The target is the bacterial CysO-cysteine peptidase: MTTATSAQHRIRITRAVRERLEQEARAAAPFECCGFLAGRGDLIHALYPLRNVAERPTVEYFADVREVLAAFRTMRARGEELLGIYHSHPTSAAFPSVTDIERAYYPEAVYFIISLQPALDLRAYRIISGKVEAVAVEIVEGA

The starting binder is a nanobody, numbered sequentially along its chain: QVQLQESGGGLVQAGGSLRLSCAASGNSISNYSVGWYRQAPGKEREFVAAINKWGNTAYADSVKGRFTISRDNAKNTVYLQMNSLKPEDTAVYYCASYGIDYWGQGTQVTVSS

The two are predicted to dock like this:
Amino acid sequence: MTTATSAQHRIRITRAVRERLEQEARAAAPFECCGFLAGRGDLIHALYPLRNVAERPTVEYFADVREVLAAFRTMRARGEELLGIYHSHPTSAAFPSVTDIERAYYPEAVYFIISLQPALDLRAYRIISGKVEAVAVEIVEGA
Amino acid sequence: QVQLQESGGGLVQAGGSLRLSCAASGNSISNYSVGWYRQAPGKEREFVAAINKWGNTAYADSVKGRFTISRDNAKNTVYLQMNSLKPEDTAVYYCASYGIDYWGQGTQVTVSS
Repeated sequence: MTTATSAQHRIRITRAVRERLEQEARAAAPFECCGFLAGRGDLIHALYPLRNVAERPTVEYFADVREVLAAFRTMRARGEELLGIYHSHPTSAAFPSVTDIERAYYPEAVYFIISLQPALDLRAYRIISGKVEAVAVEIVEGA
Repeated sequence: QVQLQESGGGLVQAGGSLRLSCAASGNSISNYSVGWYRQAPGKEREFVAAINKWGNTAYADSVKGRFTISRDNAKNTVYLQMNSLKPEDTAVYYCASYGIDYWGQGTQVTVSS
């Protein structure tokens, strides 16, 4: 296991996953997309898109429970850990909304937000007991 | 490259109906959300309605209950059914998809009182 010190203040993501995040966000806009980011240690190398079933899917996200369970089974089978949870903000800044903060049910995960407007912007946060702390995102080429 | 072409606009009296079409050419749009937007003279372009790949829809408050967006993936086309039209609906209507990064030239809708 990697030490927790580096994972507390930054997280790494492969370029392939970063590019896949952009593609998912653009294909879904003006709706929010969402999903899981998985890997080992502090490196995200897999993306699990999940269907957004929220009541107002242009301004909120809520992942389909069956797909959540299927993603966890696949991560277990591949020896992957849940490292991040992503969603998109097609028309707002890459910062968690009040609703995003209230629904941050996975306090150990890093929350990634990709914004498309005014320009592509990917940010990451820890959300613990309603407090939002920025996490540095490092894009790497892989192994 | 996918191109989007709007059609179905025209002149209609208040209370009337029009159906707009957004026909895609090139590649399939079945995996993309498609939206309708409108711009009246002197105003900013505004969101009207959108439909995602699963068929979920979203509408601007000003058109809820009067407009219906739908898609027919076999025809590679998205529709906007506009009922109970008001003079305030007068605008050029555009369809667009952010995943394709394409905006057509639009179709004029004019609602007379």

The site centres on target R26, A27 and A28, which end a helix, and A29, P30 and F31 in the following loop. Binder S33, in CDR1, shares a backbone hydrogen bond with A27, bonds to the backbone of A28, and rests against A28 and F31. Binder Y32 lies on A27. In CDR2, A50, N52 and A58 gather around target F31, with A50 also meeting P30, while W54 leans on target R51. In CDR3, Y98 meets target A29, and G99 bonds backbone to backbone with R26. Every structure and outcome here is computed, and none is measured.

What happens with the binder mutations S33->T and Y98->W? They bring a large predicted loss. The variant cannot be placed reliably, so we can only suspect that larger side chains crowd the target around A28 and A29.

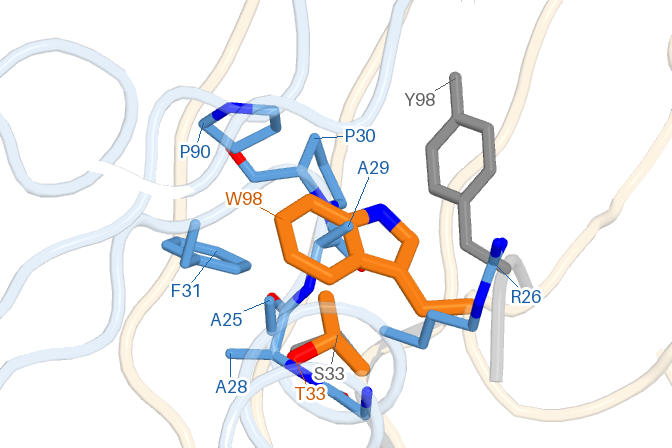
S33->T and Y98->W overlaid on the earlier pose near target A27 to F31, with old side chains gray, new ones orange and target residues blue. The close-ups each come from a single predicted structure, whose polar contacts are dashed; the description keeps to bonds found in a majority of the models.

How does S33->T fare alongside Y32->K and Y98->R? This step underperforms badly in silico, with no dependable pose. Two rings that lay on target A27 and A29 become positive charges, but their effect cannot be separated from the threonine's.

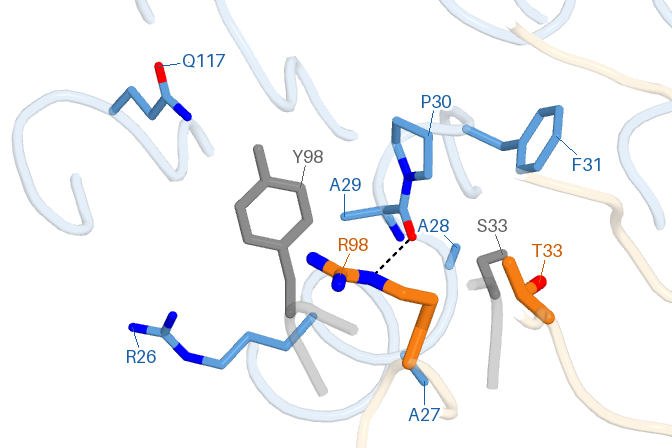
S33->T and Y98->R near target R26 to F31 and Q117.

What about N52->P with G99->E? The pair is predicted to destabilize the complex severely, leaving its geometry uncertain. Proline could distort the loop beside target F31, or glutamate could disturb the backbone bond to R26.

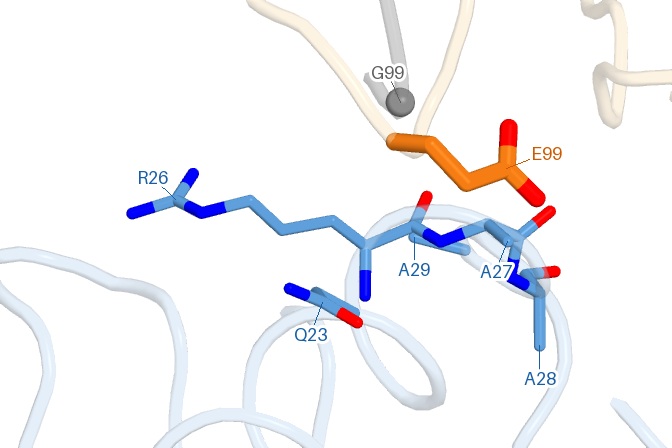
G99->E overlaid on the earlier pose, near target Q23 and R26 to A29.

Where do the hydrophobic mutations S33->I, I51->L and T57->L lead? To a large predicted loss and no trustworthy placement. Binder I51 and T57 only grazed target F31, so suspicion falls on the closely engaged position 33, though nothing isolates it.

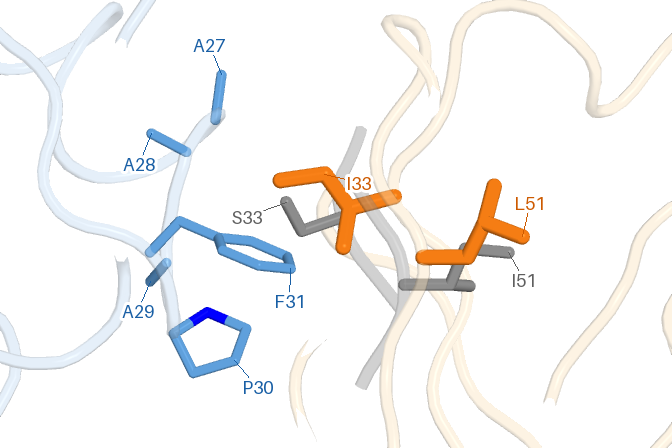
S33->I and I51->L beside target A27 to F31.

What does N56->D do? It is predicted to improve binding, and the variant replaces the start as the running best. The asparagine merely brushed target F31 and R51. Aspartate, similar in size but negatively charged, forms a salt bridge with R51, the likely source of the gain.

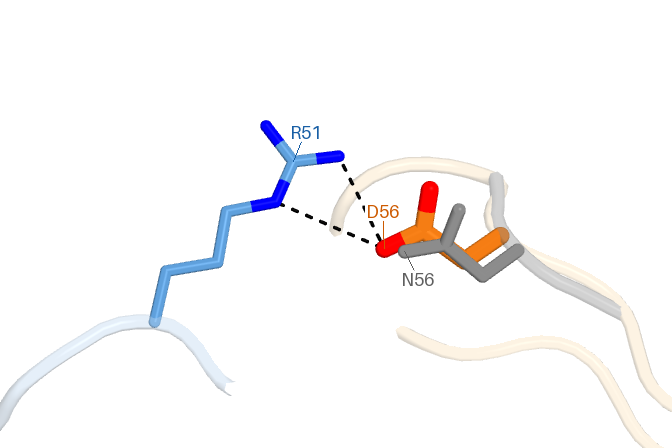
N56->D beside target R51.

How do W54->Y, D56->S and Y98->G add up? Predicted binding is about level, and the running best stands. Y54 still lies against target R51, but serine drops the salt bridge. Glycine gives up most of what Y98 does in the running best: packing against target R26, A29 and L116, and hydrogen bonding to Q117. Opposing effects may be cancelling.

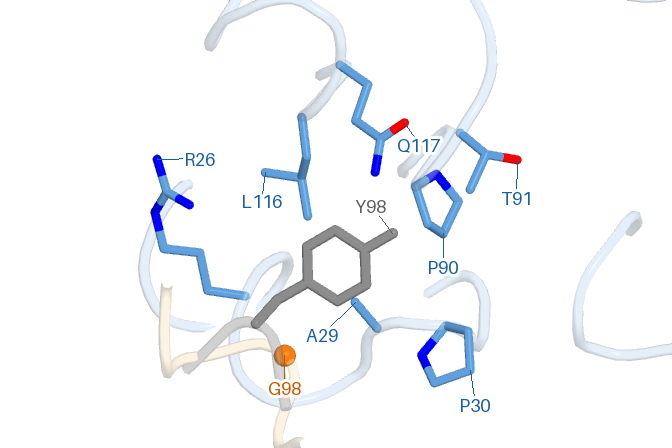
Y98->G among target R26, A29, L116 and Q117.

What comes of A58->R? A predicted loss. Arginine keeps the contact with target F31 and also reaches target T58, so the contacts offer no explanation. Confining a long, charged side chain may cost more than it returns.

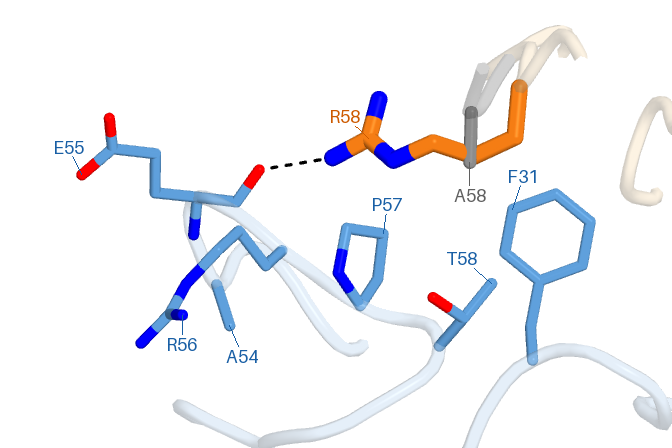
A58->R near target F31 and T58.

And A50->V together with N52->I? They are predicted to impair binding greatly, and no credible pose emerges. Both original residues touch target F31, where branched replacements may not fit, however hydrophobic they are.

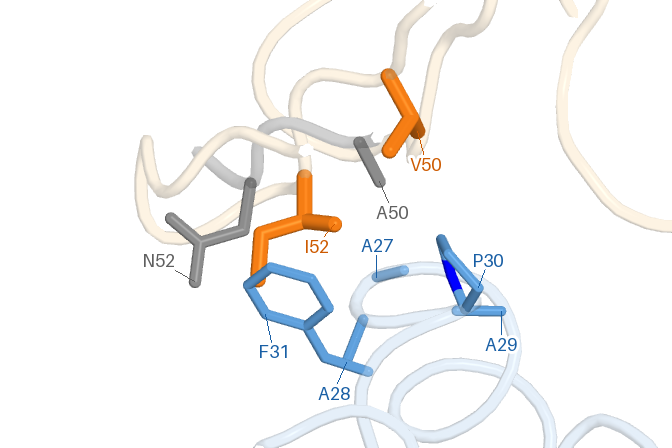
A50->V and N52->I beside target P30 and F31.

What if W54->Y and Y98->G return, with D56 retained? The variant outperforms the running best in silico, and both mutations carry forward. Y54 stays against target R51, while G98 only skims R26 and A29, so the contacts do not explain the gain. Still, this design differs from the earlier level one only at position 56, which supports the value of the salt bridge.

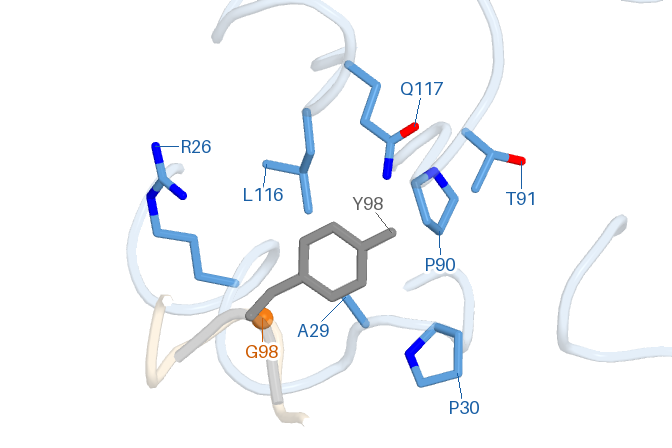
Y98->G with target R26, A29, L116 and Q117.

How does a second acid there, Y54->D, affect things? It is predicted to destabilize the complex, although D54 both touches target R51 and forms a salt bridge with it. With D56 already supplying a charge, an aromatic face may be the more useful partner for that arginine.

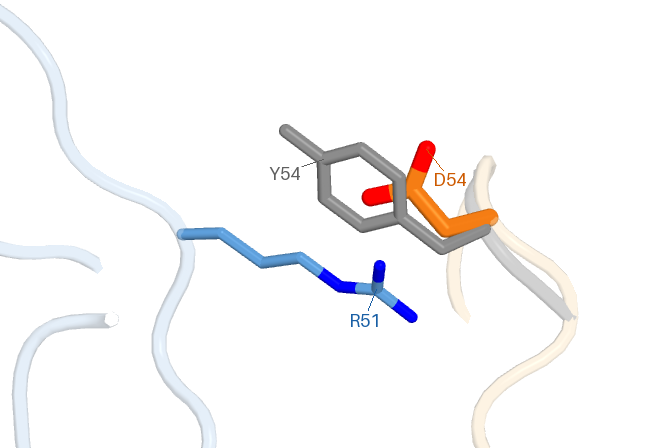
Y54->D beside target R51.

What follows from S33->W, Y54->W and D101->S? A steep predicted loss, without a reliable pose. Earlier designs accommodated W54, and D101 hardly touched target R26, so bulk at position 33 is the leading, though unproven, suspect.

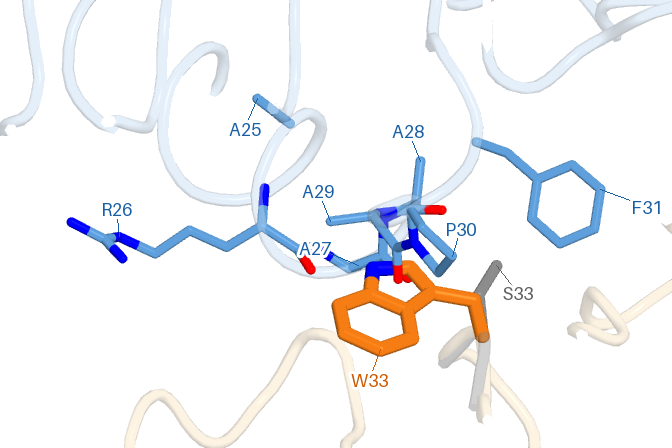
S33->W overlaid on the earlier pose, near target A27 to F31.

How does the complex take A50->Y with I51->L? The variant underperforms by a wide margin in silico and cannot be positioned with confidence. Binder A50 sits against target P30 and F31, where there may be no room for a ring.

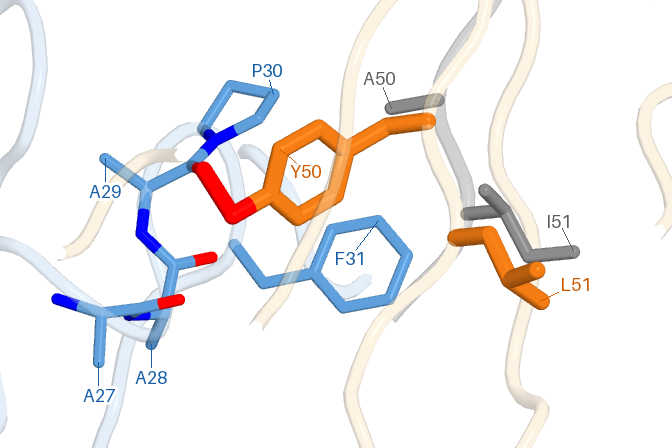
A50->Y and I51->L near target P30 and F31.

What does I100->Y change in CDR3? Predicted binding hardly moves, and the mutation is not kept. Isoleucine had no consistent contact, whereas tyrosine reaches target A29, T91 and Q117. Added contact need not mean a predicted gain.

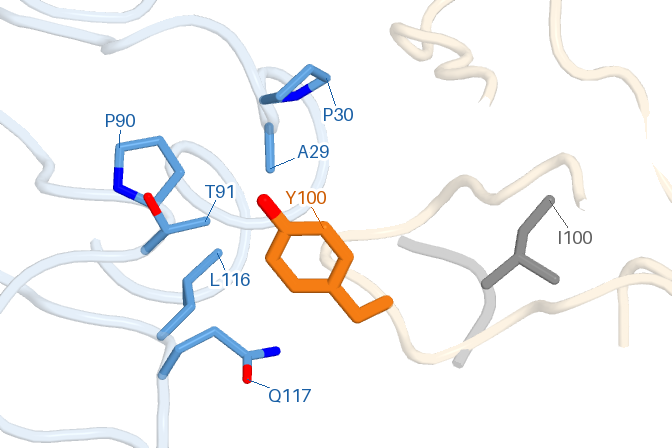
I100->Y near target A29, T91 and Q117, with the old binder overlaid on the new pose.

And Y32->E, in CDR1? It is predicted to impair binding. Either residue touches target A27, but a nonpolar methyl group probably suits a ring better than a carboxylate.

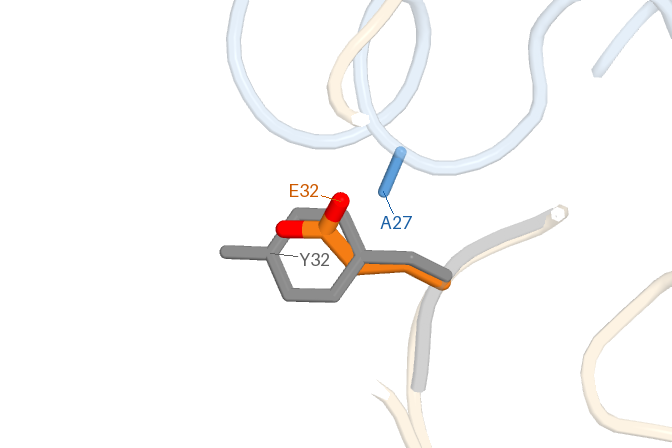
Y32->E beside target A27.

What happens when Y32->W, S33->A and I100->Y come together? They are predicted to stabilize the complex, and all three enter the running best. W32 offers target A27 a broader ring. A33 loses the hydrogen bond to A28 but keeps the backbone bond to A27 and its fit against A28 and F31. Y100 meets target A29, P90, T91 and Q117. Since I100->Y alone was neutral, the CDR1 mutations probably contribute, in unknown shares.

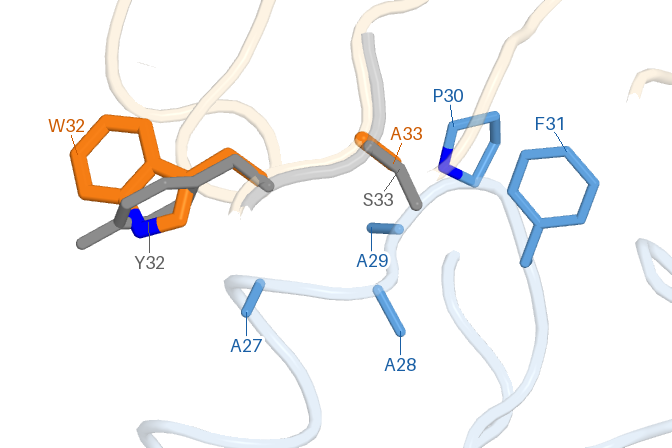
Y32->W and S33->A beside target A27 to F31.

What does the reversal G98->Y do now? It is roughly neutral in silico, so glycine stays. Tyrosine rests on target A29 and T91, where glycine only grazed R26, suggesting that this side chain is dispensable here.

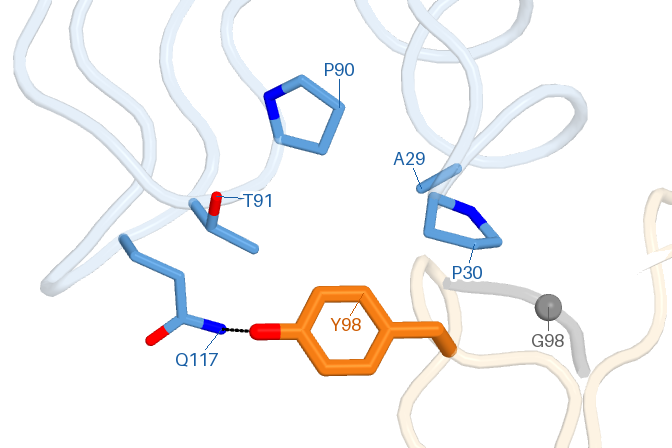
G98->Y near target A29 and T91, with the old binder overlaid on the new pose.

How about W32->Y with N52->H? The predicted loss is large. The two positions still touch target A27 and F31 respectively, but binder G99 loses its backbone bond to R26. Y32 served in earlier designs, so the bulkier histidine may be shifting the binder, although neither mutation is tested alone.

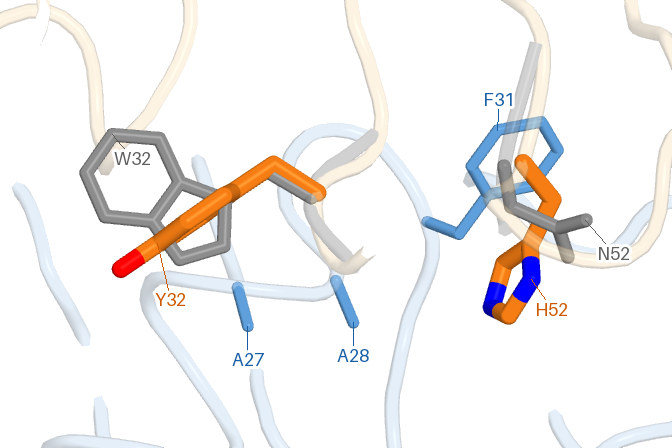
W32->Y and N52->H near target A27, A28 and F31.

What is the effect of G99->T? It underperforms the running best in silico. The backbone bond to target R26 disappears, and binder Y100 leaves P90, T91 and Q117, although W32 gains contact with R26. Glycine probably permits a loop shape that threonine resists.

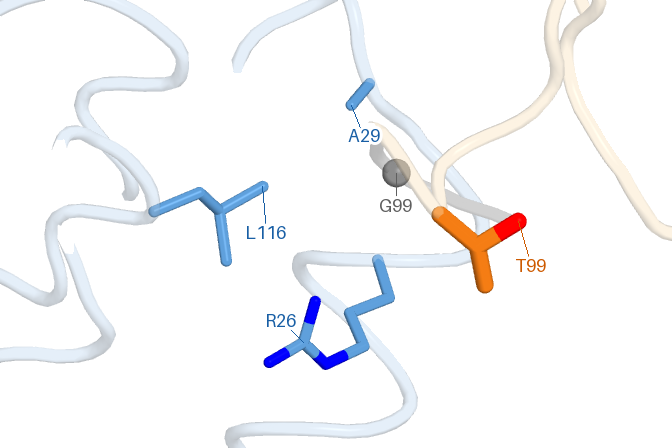
G99->T near target R26, A29 and L116.

The overall best carries Y32->W, S33->A, W54->Y, N56->D, Y98->G and I100->Y, a large predicted gain over the start, with a confidently modelled interface: QVQLQESGGGLVQAGGSLRLSCAASGNSISNWAVGWYRQAPGKEREFVAAINKYGDTAYADSVKGRFTISRDNAKNTVYLQMNSLKPEDTAVYYCASGGYDYWGQGTQVTVSS

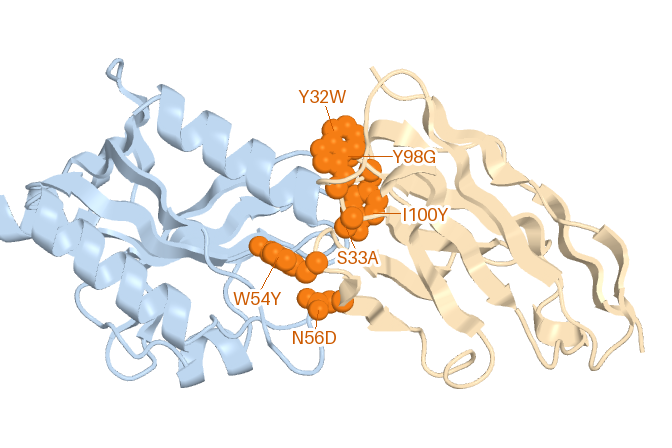
The whole final complex, with the target pale blue, the binder pale orange and side chains that differ from the start as orange spheres.

So what does this target want? The predictions favor a close fit along target R26 to F31, held by backbone hydrogen bonds from a small binder residue at 33 and glycine at 99. They favor an aromatic at 32 over target A27, and compact A50, N52 and A58 around F31. At target R51, they prefer a ring at 54 paired with aspartate at 56. In the final model, binder Y100 also reaches the target's P90 and T91 loop, framework F47 rests on P30, and D101 forms a salt bridge with R26, though none of these has a separately shown benefit. Position 98 needs no side chain.

The predictions disfavor acid at 32 or 54, arginine at 58 and threonine at 99. Every variant that enlarges 33 or 50, or replaces N52, fares far worse, always alongside other mutations, so the cautious choice is to keep those positions compact.